Student: The target is an HK97 gp10 family phage protein from a Thermoprotei archaeon.

Target sequence: MIKLYRKLGRIALKEFSDIVVDVEYREDRLRIHIVDGSFLDVWFSLTIKGKYAYHWERRFINGTVYRWDNARHEKWRSIGTYPHHFHEGTREKVKPFYAAKSPEDNFRKVLKYIRNYLSSRK

Starting minibinder: NPDIDRAHRELKRRSTLRLKLAVSEYEGRTYYALFAVPADSDGAADEDSPNTEGWTQVMAYEDPRLLYRALQRLIESGGPLIEPLLRAAQ

Backbone model:
Amino acid sequence: MIKLYRKLGRIALKEFSDIVVDVEYREDRLRIHIVDGSFLDVWFSLTIKGKYAYHWERRFINGTVYRWDNARHEKWRSIGTYPHHFHEGTREKVKPFYAAKSPEDNFRKVLKYIRNYLSSRK
Amino acid sequence: NPDIDRAHRELKRRSTLRLKLAVSEYEGRTYYALFAVPADSDGAADEDSPNTEGWTQVMAYEDPRLLYRALQRLIESGGPLIEPLLRAAQ
Repeated sequence: MIKLYRKLGRIALKEFSDIVVDVEYREDRLRIHIVDGSFLDVWFSLTIKGKYAYHWERRFINGTVYRWDNARHEKWRSIGTYPHHFHEGTREKVKPFYAAKSPEDNFRKVLKYIRNYLSSRK
Repeated sequence: NPDIDRAHRELKRRSTLRLKLAVSEYEGRTYYALFAVPADSDGAADEDSPNTEGWTQVMAYEDPRLLYRALQRLIESGGPLIEPLLRAAQ
């Protein structure tokens, strides 16, 4: 698991240096520090193969949180990508998440979302 | 911190926005933050005061070293301008 977190940290620093300020290898997760002060926590289960969570924390900035995960909650069975799902801005706003086959590509998808969000002209 | 102050002054020279450094709090935690408003804003408190009324927080870090690094990234990269961060914070 630590080899995967180190690989993802290198991807963040090399491929997303425009939005990534630093990476932090915590005991149980990878934390990506974002240029606006938000952070992305990346977690992979040690006990349940393939279980993951990507948590983008923005509550102290503007009250929002974004989360991509595959936790098997009955409430989300109607999502076409179940068990994969995406909480967009609040826990209650849930959309499909078309997960890639590799954790590296999922991680890139998540960071591309964050990059687009922070660079969007609205 | 003189390094943060210097980076802040550099960003002020490059930006068309008014910028302010201040401390903010959220759920009992203290953040070192950059605030911004459009140059033509009338309702924002003075840049020189700790008052952030009328200002929008665009960056916030518990660790001031990370704030400094973020300020340097904005200066060095020519990357995301503070204006997109202002919009994303609203």

Tutor: Each effect we discuss reflects a model's rating of the interface it predicts, so structures and outcomes alike are computed, not measured.

Student: What does P84→D do in the binder's third helix?

Tutor: Predicted affinity rises. Proline rests against the target's S119; aspartate keeps that contact and adds a hydrogen bond to S120. A polar side chain may suit these serines, and removing proline may also ease the helix. This variant becomes the current lead.

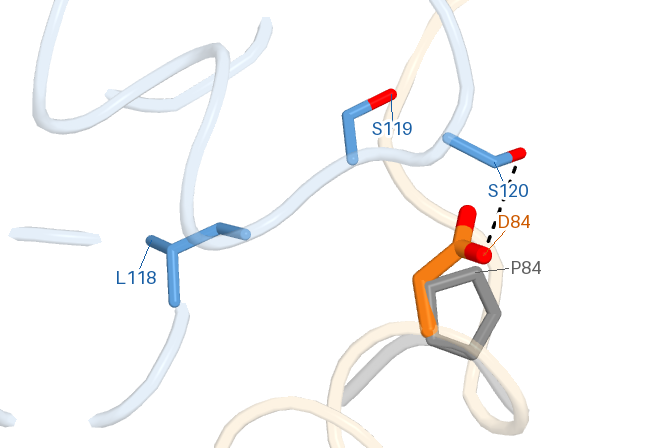
P84→D near target L118, S119 and S120, with the old side chain gray, the new one orange and target residues blue. Here and below, any dashes link polar atoms that lie close in one sampled model; only those that persist from model to model count as bonds in the text.

Student: And Y31→F, on the second strand?

Tutor: Predicted affinity is essentially unchanged. Either ring lies against the target's F60, so the hydroxyl seems dispensable. The current lead keeps Y31.

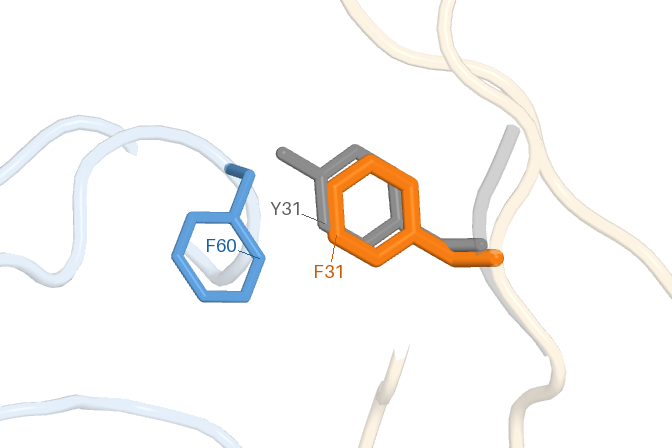
Y31→F beside target F60.

Student: Suppose Y31→F comes with I82→L, in the third helix?

Tutor: That variant ranks lower. F31 still meets target F60, and neither residue at 82 holds a steady target contact. Binder A70 and R73 lose touch with target V35, while binder L81 reaches it. Since Y31→F alone is neutral, I82→L is the likelier cause, perhaps by shifting the binder's own packing.

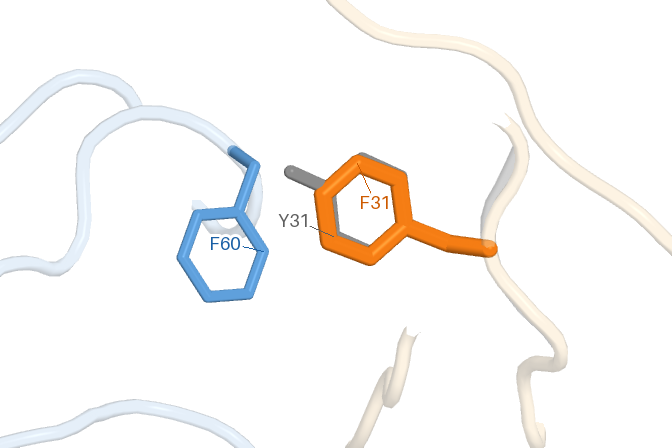
Y31→F, from the double variant, beside target F60.

Student: What about A70→V, in the second helix?

Tutor: It is expected to hurt badly. Alanine touches target V35, and valine reaches V21 as well, but binder Y61, L66 and R73 lose their packing against target V21, D22 and V35, respectively. The branched side chain probably crowds a close fit.

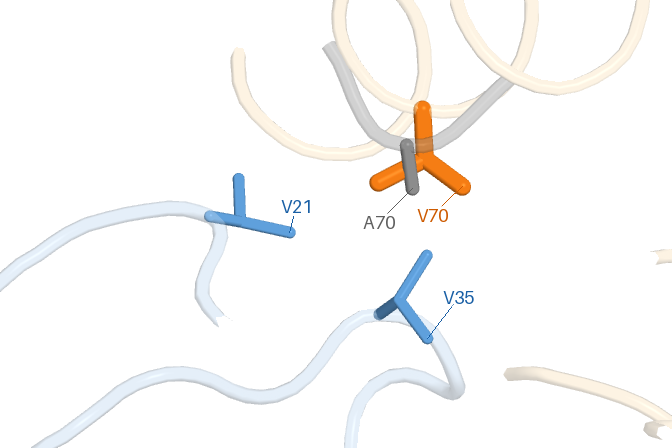
A70→V with target V21 and V35.

Student: How does Y31→K fare with Y61→F, on the third strand?

Tutor: The pair is less likely to bind, by the model. Lysine still lies against target F60. Phenylalanine stays on target V21, D36 and G37 and adds V35, but lacks the hydroxyl that bonds to the backbone of I34, V35 and G37. Binder Q57 also loses its hydrogen bond to F60's backbone. Either mutation could be responsible.

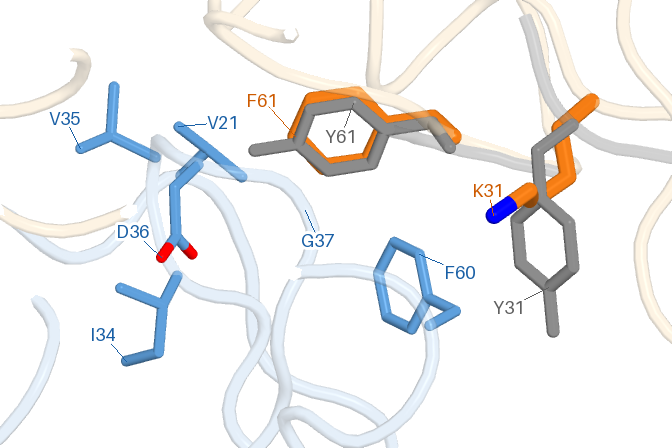
Y61→F and Y31→K with target V21, I34 to G37, and F60.

Student: And Y26→F, on the first strand, with Y61→M?

Tutor: This is expected to be a stronger binder. F26 covers target R59 and F60 just as tyrosine does. Methionine gives up Y61's hydrogen bonds and touches only target G37, so those bonds are not essential. Meanwhile binder R69 packs against target V21 and bonds to its backbone, and binder L74 meets V35. A flexible side chain at 61 may let the second helix settle closer, though the mutations arrive together. Both join D84 in the current lead.

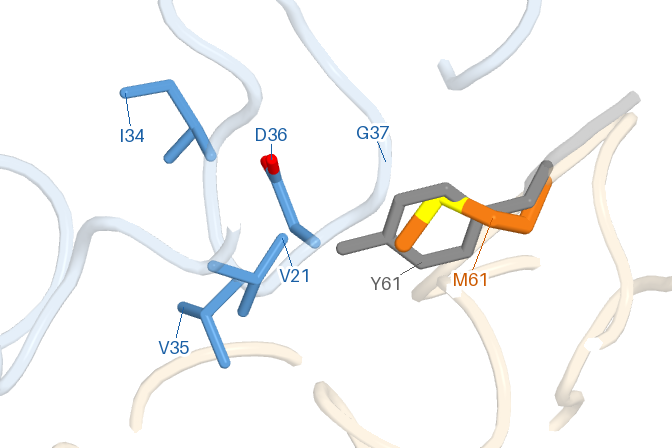
Y61→M with target V21 and I34 to G37.

Student: What happens with V58→Q, on the third strand?

Tutor: Predicted affinity falls sharply, and the model cannot place the binder with confidence. Valine only grazes target D36 and I61, so lost contacts explain little. It may instead support the strand, a setting that suits branched hydrophobic residues.

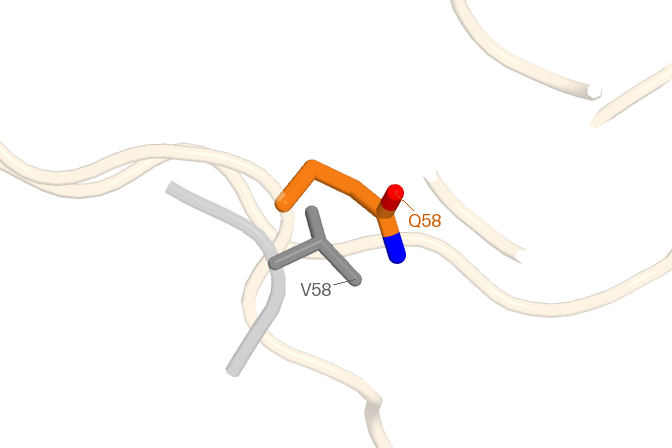
V58→Q, with no target residue near enough to draw.

Student: How about G79→S, in a loop, together with D84→M?

Tutor: The variant ranks far lower. Glycine brushes target D18, whereas serine has no lasting contact. Methionine still touches target S119, and binder R69 loses its packing on V21. The loop may need glycine's flexibility, or 84 may prefer an acid near target R121 and K122; this pair cannot separate those ideas.

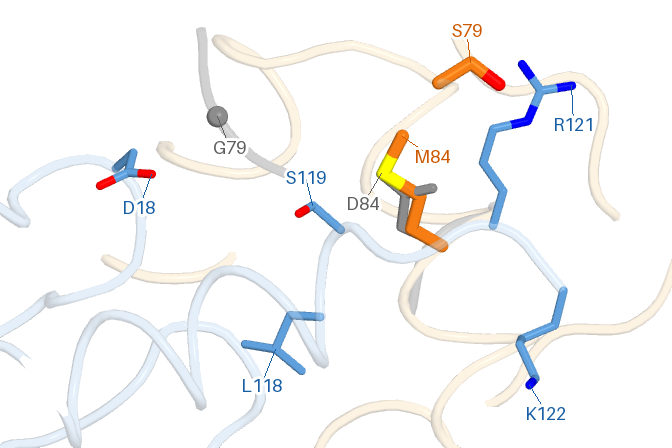
D84→M and G79→S with target D18, L118, S119, R121 and K122.

Student: What of F26→E with the loop mutation L81→E?

Tutor: Together they are expected to hurt a great deal. The ring at 26 covers target R59 and F60, but glutamate scarcely reaches F60. Neither residue at 81 steadily touches the target, and binder L74 loses target V35. Losing the aromatic contact is a plausible cause, but a charge at 81 could also disturb the binder's fold.

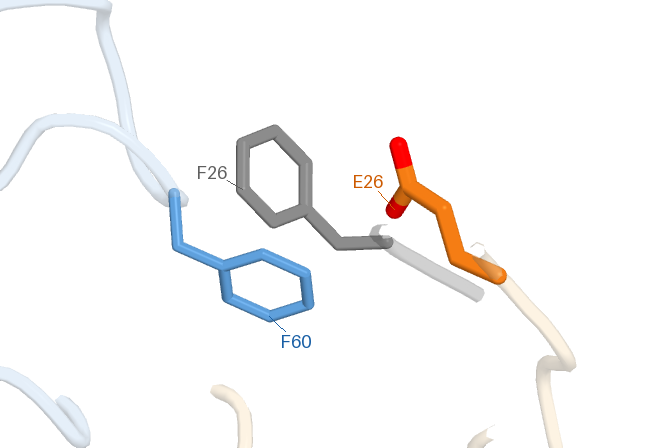
F26→E near target F60, with the old binder laid onto the new pose.

Student: And M59→Q, on the third strand?

Tutor: Predicted affinity drops steeply. Glutamine keeps methionine's contact with target D36 and adds a hydrogen bond to V35's backbone. However, binder A88 and A89 lose their backbone bonds to target Y117 and N62. Methionine's hydrophobic bulk may help seat the end of the third helix.

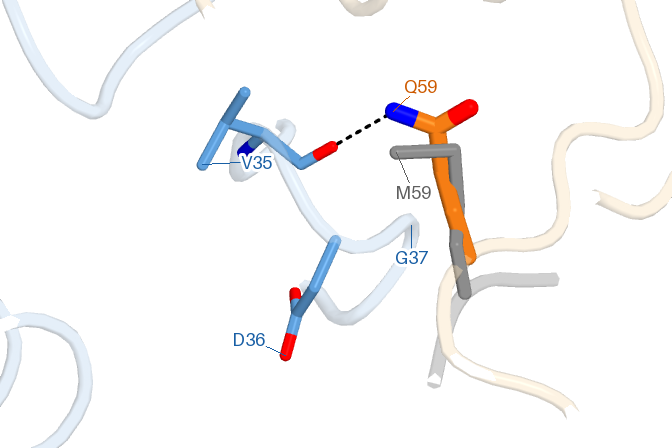
M59→Q with target V35, D36 and G37.

Student: What if D84→P restores the starting residue?

Tutor: It is much less likely to bind, by the model. Both residues touch target S119, but with proline, binder L85 loses target D36 and binder A88 loses its backbone bond to Y117. The current lead's D84 no longer shows the S120 hydrogen bond, so its advantage may lie more in helix geometry or charge.

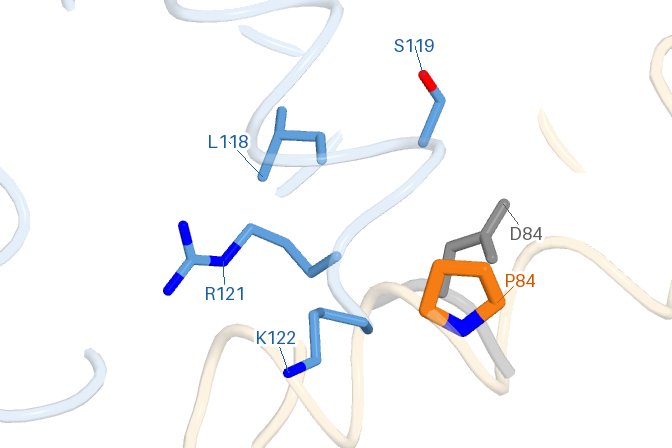
D84→P with target L118, S119, R121 and K122.

Student: What does A89→E do at the end of that helix?

Tutor: The result is expected to be a far weaker binder. Alanine bonds to target N62 through its backbone. Glutamate packs against and bonds to N62 and forms a salt bridge with target R58, yet binder A88 loses its backbone bonds to R58 and Y117. The larger side chain seems to displace the helix end.

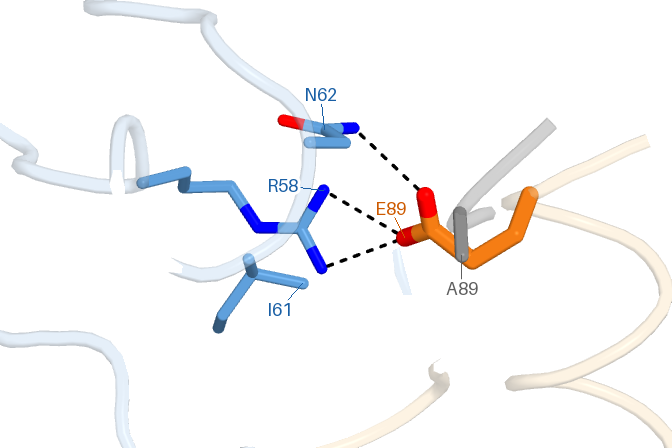
A89→E with target R58, I61 and N62.

Student: And L85→M combined with A89→L?

Tutor: That ranks much lower. Methionine keeps leucine's contacts with target D36 and L118. L89 leans on target N62 without alanine's backbone bond, and binder A88 again loses its bonds to R58 and Y117. The resemblance to A89→E points to bulk at 89, though L85→M may contribute.

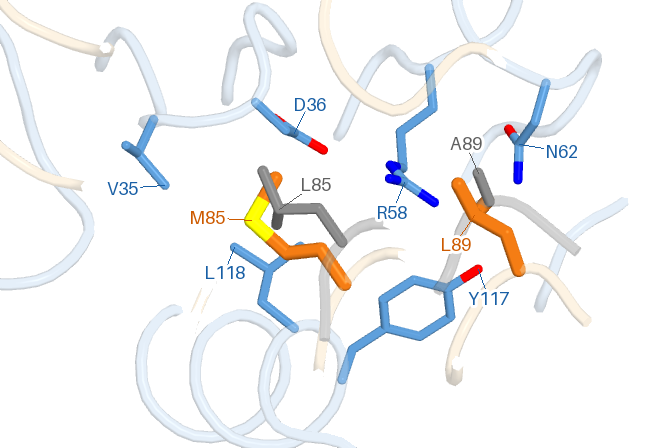
L85→M and A89→L with target V35, D36, R58, N62, Y117 and L118.

Student: What about F26→Y alone?

Tutor: It ranks about level, and the current lead keeps F26. Both rings cover target R59 and F60. Since the hydroxyl makes little difference, the earlier gain from the pair probably comes from Y61→M.

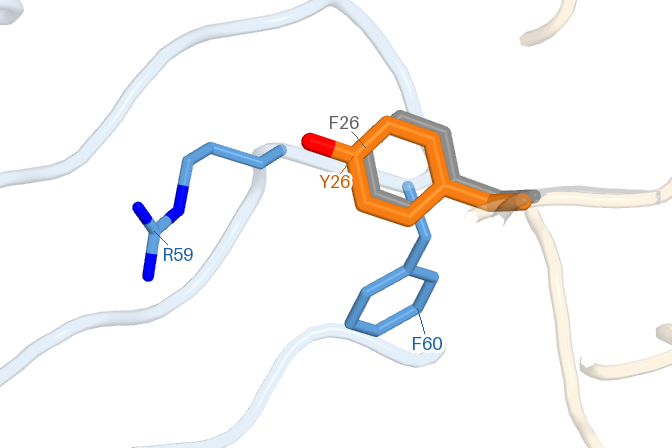
F26→Y with target R59 and F60.

Student: How does L85→H fare?

Tutor: Predicted affinity falls a long way. Leucine spans target D36 and L118, while histidine retains only L118. A flat, polar ring probably fits this spot poorly, and a new bond from binder R73 to target V20's backbone does not compensate.

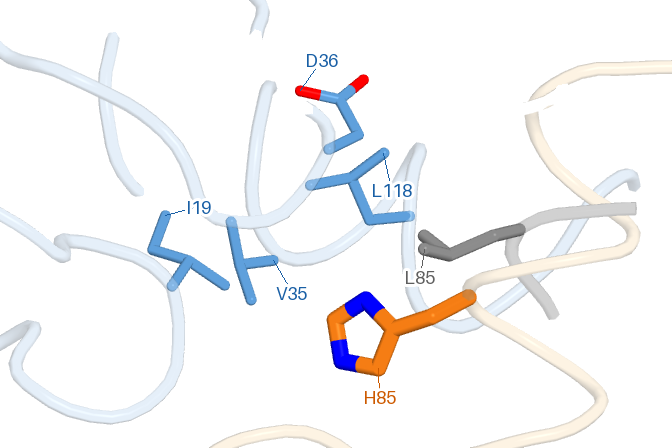
L85→H with target I19, V35, D36 and L118.

Student: And M59→K with R87→Q, in the third helix?

Tutor: They are expected to hurt severely, and no reliable pose emerges, so there are no new contacts to read. In the current lead, M59 lies against target D36 and R87 has no steady partner. Lysine might seem a match for that aspartate, but M59→Q also suggests a preference for a hydrophobic residue. R87→Q cannot be excluded as a cause.

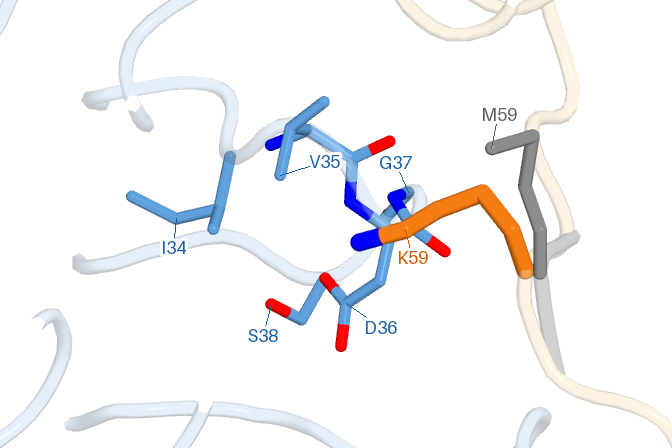
M59→K near target I34 to S38, with the variant laid onto the earlier design's pose.

Student: Which design is best overall?

Tutor: The one carrying P84→D, Y26→F and Y61→M. It ranks far higher than the start, and its interface is predicted with confidence.

Final sequence: NPDIDRAHRELKRRSTLRLKLAVSEFEGRTYYALFAVPADSDGAADEDSPNTEGWTQVMAMEDPRLLYRALQRLIESGGPLIEDLLRAAQ

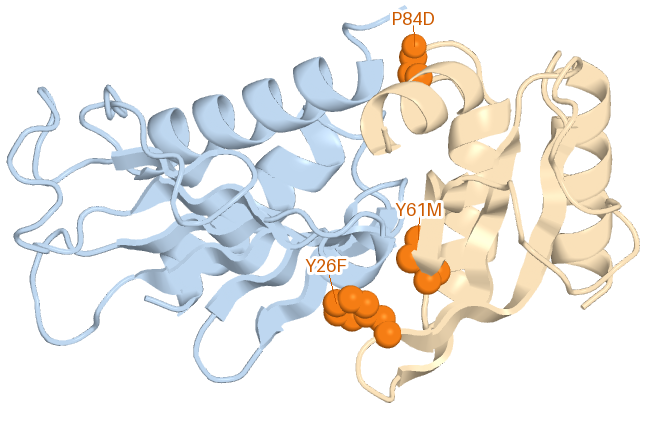
The final complex, with the target pale blue, the binder pale orange and side chains that differ from the start as orange spheres.

Student: So what does this target want from a binder?

Tutor: The predictions favor a third strand lying along the target, with binder A60 bonded backbone to backbone with target D36 and binder Q57 bonded to F60's backbone. That strand does best with valine at 58 and methionine at 59 and 61. Aromatic residues at binder 26 and 31 cover target F60, with either tyrosine or phenylalanine serving.

In the second helix, the predictions favor a small A70 against target V35, flanked by R73 and L74, while L66 meets target H33 and R69 forms a salt bridge with D22. In the third, they favor aspartate at 84 by target S119, leucine at 85 against L118, and alanines at 88 and 89, whose backbones bond to target R58, Y117 and N62.

They disfavor extra bulk at binder 70 or 89, proline at 84, and polar replacements at 58, 59 or 85. Here, a new hydrogen bond or salt bridge is not expected to help if it costs the close fit around it.